The starting design was a minibinder of 91 residues that laid two helices against its target, photoactive yellow protein from Actinomycetes.

The target sequence: MKSDEKSSTAWPDDPHDWPTFSDAALLQWLDGHEIRDTDLLDFGVITIRSDDRVIGYNRYESGRAGIRAERVLGRDLFVDVAPCLNNFMVAERYRTDGDLDEELDYVFTFRMRPTPVRLRLLAAAGGHRRYLAIRPR

The starting binder: PSEEEKKEVMKYFLEMQKLNVKFMSKRGKPPSAPLKQGVEIWKDVLKGYGITADDLKDELEELKEFIKEQGYENAEEVVKKVYEELKKVLQ

Co-folded model of the target and the binder:
Amino acid sequence: MKSDEKSSTAWPDDPHDWPTFSDAALLQWLDGHEIRDTDLLDFGVITIRSDDRVIGYNRYESGRAGIRAERVLGRDLFVDVAPCLNNFMVAERYRTDGDLDEELDYVFTFRMRPTPVRLRLLAAAGGHRRYLAIRPR
Amino acid sequence: PSEEEKKEVMKYFLEMQKLNVKFMSKRGKPPSAPLKQGVEIWKDVLKGYGITADDLKDELEELKEFIKEQGYENAEEVVKKVYEELKKVLQ
């Protein structure tokens, strides 16, 4: 009777039960959930390993970019998928020690059409997952 | 592409170059490397919209003033290098 009832009081697909893009606890939520749980968010989330390989590409980002997750998973984010992010402001930020939680306005160029977005760069010190959150602006 | 679309792309390019400068300024670092990188990142988009280096002269003047505002003493030299790199990659 008690196996999973604690987790069932807040359904992942309930809009009031998951974090917003700007939530101060977004990184803790991401680290505490399975990658597939990001499909319930109303903004894009790309999850990478410390070697920059994509291990998560949520439904929102797939829809926004028009690219299915299968085409992105396992590829290097900064070399293959989104080379416009391979710079001092984004890719290099994940190379520093310590916690990372920074927002910046950005313009994607990966489909030859400049697309203004807001980025949030997230990583915990010592963690093996890093996150790029993306929303339209 | 329309002239309005070209102007929008040029404004986004300027925005991103200003961000490069501000990022380096906060770290006490010179702005040239990220500005050159920004040209490389944007070259195919700029070329695809038919934008030449000369089309960007007003944006480069704004960039020069922004570099000065960030406290750099070599803004003229830096922007001249950005212009020359744009000429190299855009035609």

Every structure and binding change described here was computed, and none was measured.

Along the binder's first helix, Val9, Tyr12 and Met16 covered the target's Pro114, Pro116, Val107 and Tyr106, while Glu15 formed a salt bridge with the target's Arg137. Further on, Leu19, Asn20 and Phe23 gathered around the target loop carrying Phe88 and Met89. From the second helix, Ile41 met the target's Cys84, and Trp42 and Val45 rested around its Thr109 and Pro114. Each candidate was made from the best design so far, the working design, and compared with it.

The first candidate combined Met16Glu and Ile41Leu, and in their presence predicted binding appeared greatly diminished. Met16 had lain against the target's Tyr106 and Val107, and Ile41 against its Cys84. The variant could not be placed reliably, so its contacts were unknown. Burying a carboxylate on a nonpolar strand surface was plausibly costly, but the two replacements were not separated.

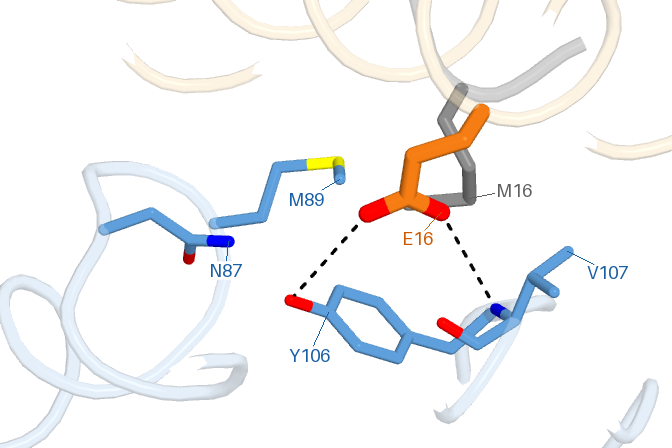
Met16Glu is shown with the old side chain in gray, the new one in orange, and the target's Asn87, Met89, Tyr106 and Val107 in blue. The close-ups each come from a single predicted structure, whose polar contacts are dashed; the discussion ignores those that don't recur across predictions.

When Leu19Asn was introduced, what we saw in the prediction was steady binding. Asparagine kept leucine's contact with the target's Met89 and added a hydrogen bond to the backbone of its Asp105, while the binder's Asn20 lost touch with Met89. Gain and loss may have cancelled, and Leu19 stayed.

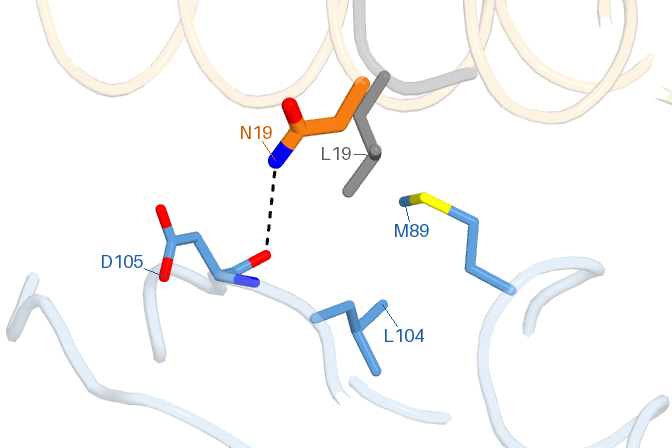
Leu19Asn is shown beside the target's Met89, Leu104 and Asp105.

Binding was next examined for Ala33Trp with Tyr49Leu, and the result was a predicted loss relative to the working design. On the second helix, Trp33 met the target's Phe88, as alanine had. Tyr49 had grazed the target's Met112, Arg113 and Pro114, whereas leucine found no lasting partner, and the binder's Gln37 also came off Phe88. Either replacement could have been responsible, and neither was kept.

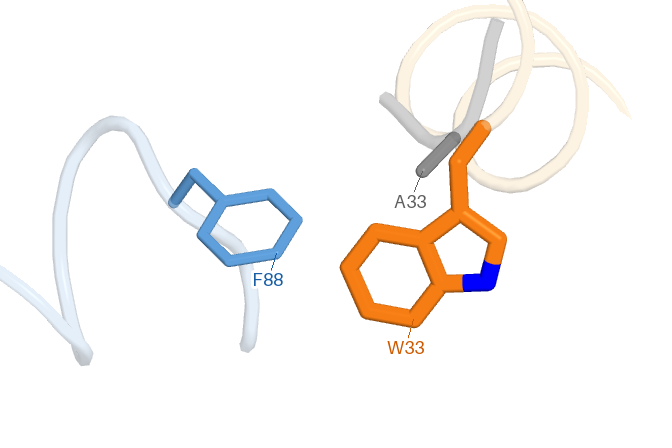
Ala33Trp is shown with the target's Phe88.

In the presence of Arg27His and Gln37Asn, modelled binding appeared enhanced. Arg27 had held a positive charge near the target's Arg93, and the mostly neutral histidine only brushed that residue. Gln37 had rested on the target's Asn87 and Phe88, while the shorter asparagine just skimmed Asn86 and Asn87. Elsewhere, the binder's Leu19 gained the target's Tyr106, and Ala33 left Phe88. Relief of charge repulsion was a reasonable inference, though not an isolated one. Both replacements were carried forward.

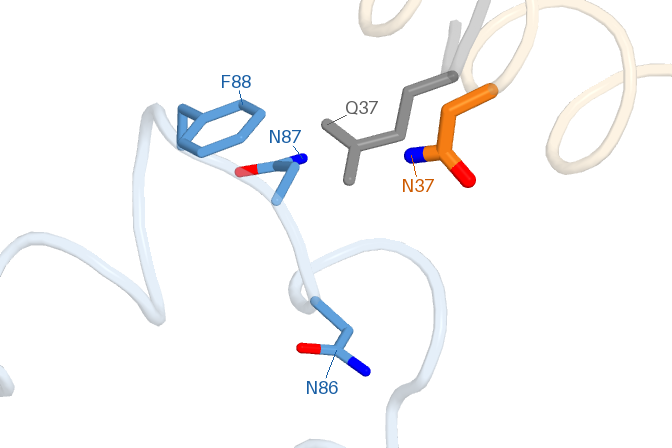
Gln37Asn is shown near the target's Asn86, Asn87 and Phe88.

With Asp44Asn introduced, predicted binding held steady. Both side chains lay against the target's Met112 from the second helix, suggesting that this contact cared little about the negative charge. The working design kept its aspartate.

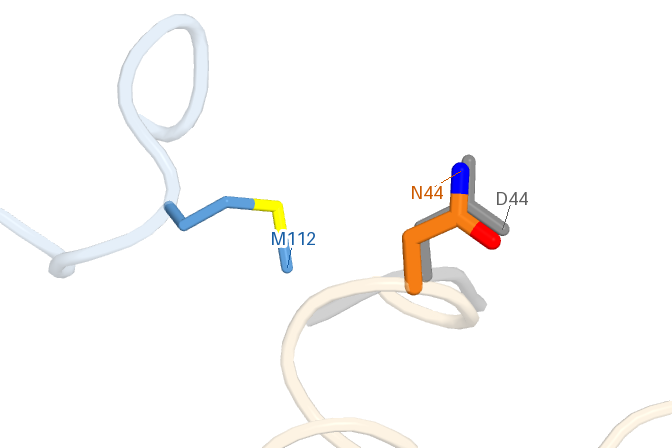
Asp44Asn is shown beside the target's Met112.

For the Leu19Tyr candidate, the computed result was a large loss of binding. Leucine had touched the target's Met89 and Tyr106; tyrosine touched these and Asp105 too, while the binder's Asn20 parted from Met89. That parting had also accompanied the harmless Leu19Asn, so the bulk of the ring seemed the likelier trouble. Leucine remained.

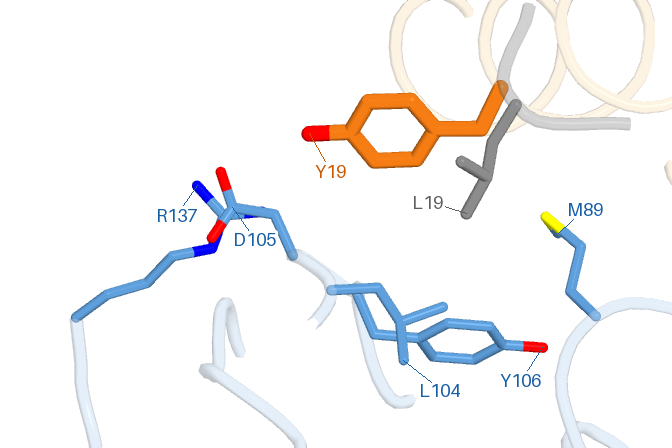
Leu19Tyr is shown among the target's Met89, Leu104, Asp105, Tyr106 and Arg137.

With Gly38Asn present, predicted binding appeared enhanced. Neither residue made a lasting contact with the target, but the first helix settled differently: Glu15 gained the target's Val107, Met16 gained Met89, and Leu19 traded Met89 for Asp105. Replacing a flexible glycine may have steadied the second helix, although the contacts offered no direct explanation. Asn38 joined the working design.

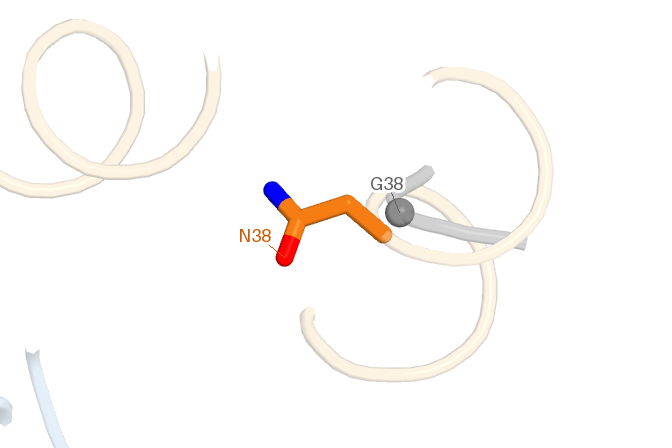
Gly38Asn is shown with no target residue near enough to be drawn.

When Met16Trp and Phe23Trp went in together, what we saw was far looser modelled binding. Trp16 retained methionine's target partners, Met89, Tyr106 and Val107. Trp23 kept the target's Phe88 and Met89 but lost Arg93, and the binder's His27 and Lys29, which by then rested on Phe88, came away. Two bulky indoles may have propped the helix off the surface. The pair was dropped.

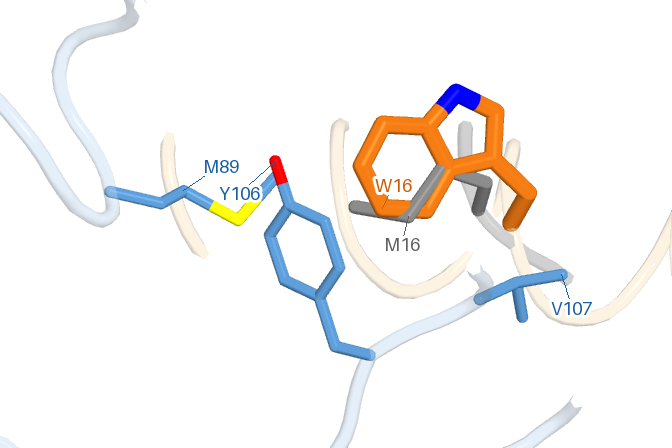
Met16Trp is shown with the target's Met89, Tyr106 and Val107.

Binding was then examined for Tyr12Ser, and the prediction was parity with the working design. Tyrosine had spanned the target's Val107, Pro114 and Pro116, while serine reached only Pro114. The ring apparently contributed less than its contacts suggested, but with nothing gained, Tyr12 stayed.

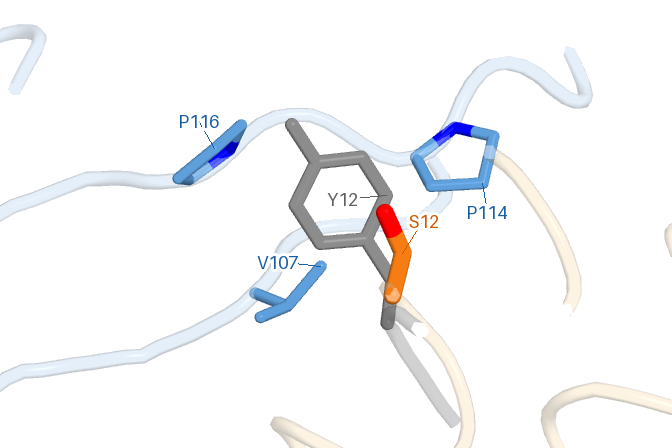
Tyr12Ser is shown near the target's Val107, Pro114 and Pro116.

In the presence of Asn20Thr and Asp44Asn, computed binding appeared stronger. Position 20 still met the target's Met89 and position 44 its Met112, while the binder's Phe23 newly reached the target's Leu104. Threonine's methyl group might suit a methionine neighbour, and Asp44Asn alone had been neutral. But that was in an earlier design, and Asn20Thr was never tried alone, so the credit belonged to the pair. Both were kept.

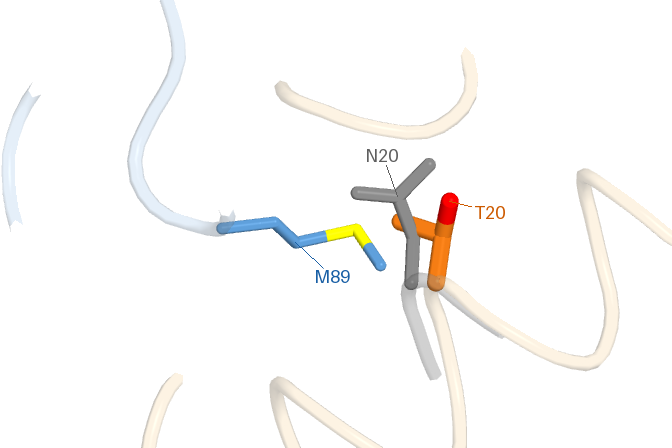
Asn20Thr is shown beside the target's Met89.

Introducing Thr20Ser left predicted binding steady. Without the methyl group, the side chain only just reached the target's Met89, which argued that close packing there was not essential. The working design retained threonine.

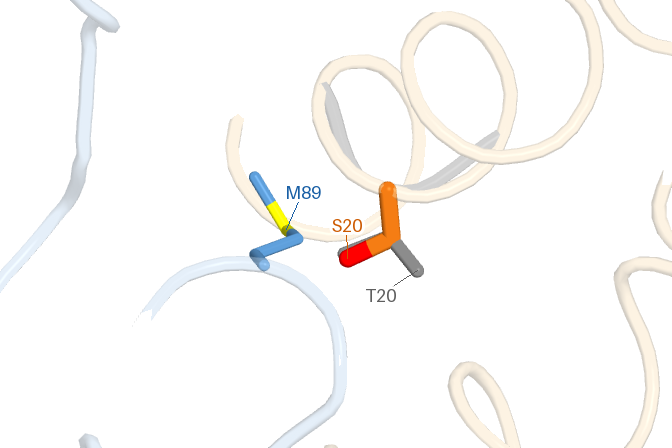
Thr20Ser is shown with the target's Met89.

For Leu19Thr together with Ile41Leu, the modelled result was a loss of binding. Leu19 had pressed against the target's Asp105 and Tyr106, whereas threonine merely grazed Met89 and Asp105, and the binder's Met16 lost Met89. Leu41 still met the target's Cys84. Thinner packing along the first helix could explain the loss, though a cost from reshaping position 41 could not be excluded. Neither went forward.

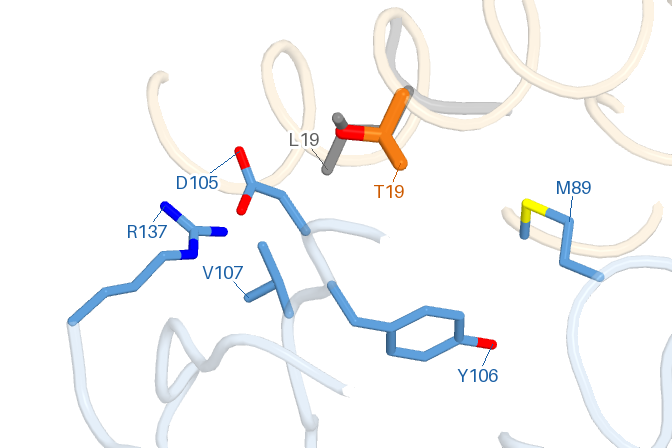
Leu19Thr is shown among the target's Met89, Asp105, Tyr106, Val107 and Arg137.

With Thr20Leu and Phe23Val present, predicted binding appeared sharply diminished. Leu20 stayed on the target's Met89. Val23 held the target's Phe88 and Met89 but fell short of Arg93 and Leu104, which the phenyl ring had reached. That lost reach was a plausible cause, though the pairing left it unproven, and the working design was unchanged.

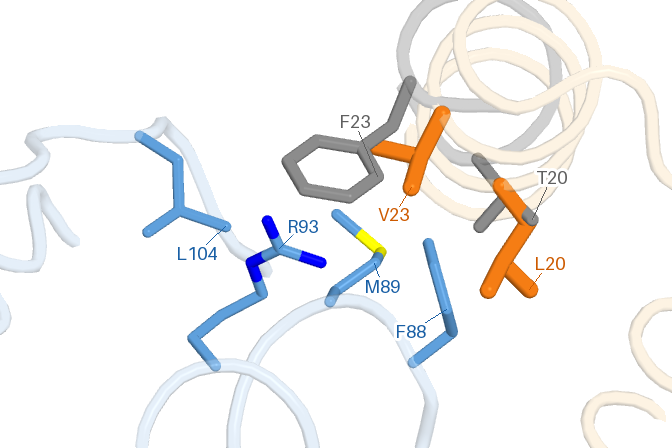
Phe23Val and Thr20Leu are shown with the target's Phe88, Met89, Arg93 and Leu104.

When Leu19Pro and Lys29Asn were introduced, we saw much looser binding in the prediction. Proline kept the target's Asp105 but lost Tyr106, and Asn29, in a binder loop, only skimmed the target's Phe88, where lysine had rested. The binder's Tyr12 and Glu15 both left Val107. New contacts with the target's Glu102, through Phe23 packing and a His27 hydrogen bond, did not compensate. Proline lacks the backbone hydrogen a helix needs and may have distorted this one, but its effect was not isolated. Both replacements were discarded.

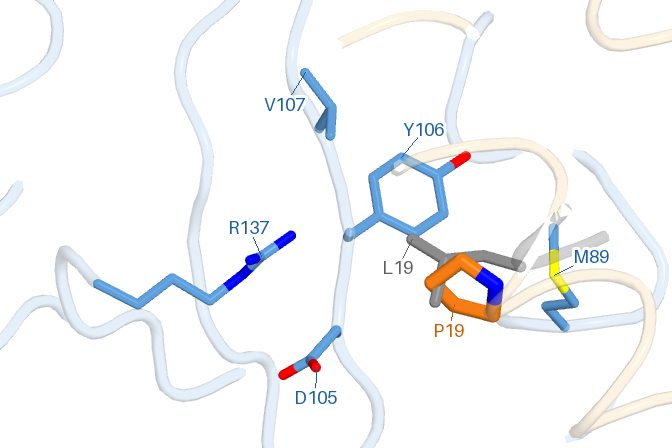
Leu19Pro is shown near the target's Met89, Asp105, Tyr106, Val107 and Arg137.

Binding was examined for Met16Trp on its own, and the result was a large predicted loss. Methionine had fitted against the target's Met89, Tyr106 and Val107; with tryptophan, no trustworthy arrangement of the complex emerged. This replacement was therefore damaging without Phe23Trp, perhaps because a rigid indole could not fit where a flexible chain did. Met16 remained.

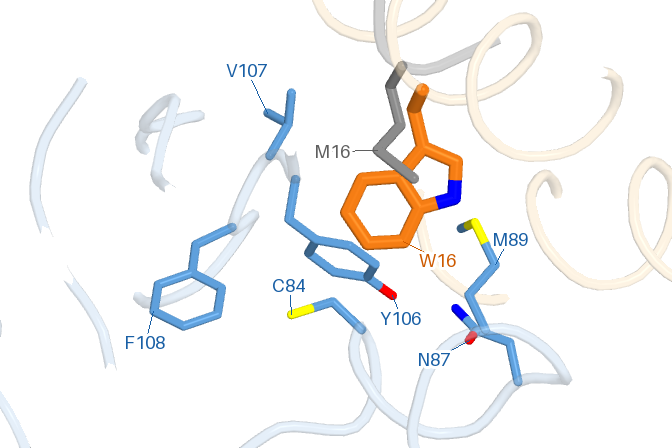
Met16Trp is shown among the target's Cys84, Asn87, Met89, Tyr106, Val107 and Phe108.

In the presence of Thr20Met, modelled binding appeared unaffected. Methionine maintained the contact with the target's Met89, while the binder's Phe23 slipped off the target's Leu104, suggesting that this particular contact was dispensable. Threonine stayed.

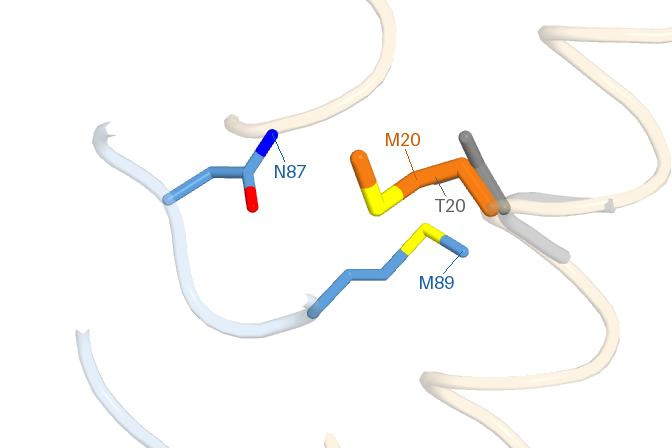
Thr20Met is shown beside the target's Asn87 and Met89.

The best design overall carried Asn20Thr, Arg27His, Gln37Asn, Gly38Asn and Asp44Asn. It was predicted to bind far better than the start, with a confidently modelled interface.

Its sequence: PSEEEKKEVMKYFLEMQKLTVKFMSKHGKPPSAPLKNNVEIWKNVLKGYGITADDLKDELEELKEFIKEQGYENAEEVVKKVYEELKKVLQ

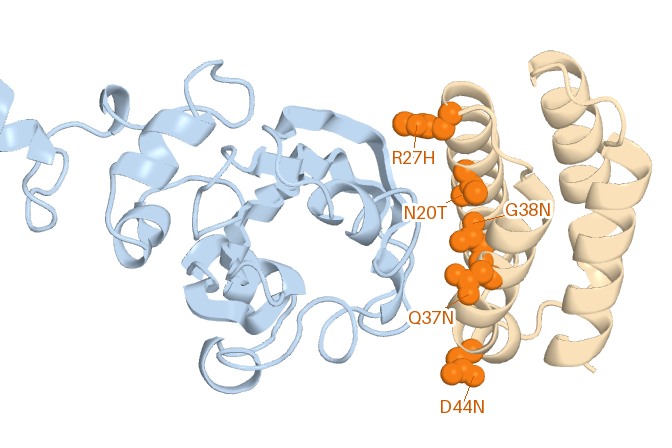
The whole final complex is shown with the target in pale blue, the binder in pale orange, and the side chains that differ from the start as orange spheres.

So what did this target want from a binder? The predictions favored a largely nonpolar first-helix face across the target's Phe88, Met89, Tyr106 and Val107, with a flexible methionine at binder position 16, a medium-sized residue such as leucine or asparagine at 19, and phenylalanine at 23, although that last position was changed only in pairs. The binder's Val9, Trp42 and Val45 covered the area around the target's Pro114, and Glu15 bridged to its Arg137, but these were never varied. Ile41 held the target's Cys84, and both candidates with leucine there fared worse, each alongside another change.

Around that core, the predictions favored asparagine over glycine at 38, histidine at 27 together with asparagine at 37, and threonine at 20 together with asparagine at 44. Position 20 also accepted serine or methionine, and position 12 serine. The clearest things to avoid were tryptophan at 16 and tyrosine at 19. More tentatively, the predictions argued against a charge at 16, proline or threonine at 19, a much smaller or larger residue at 23, and a positive charge facing the target's Arg93.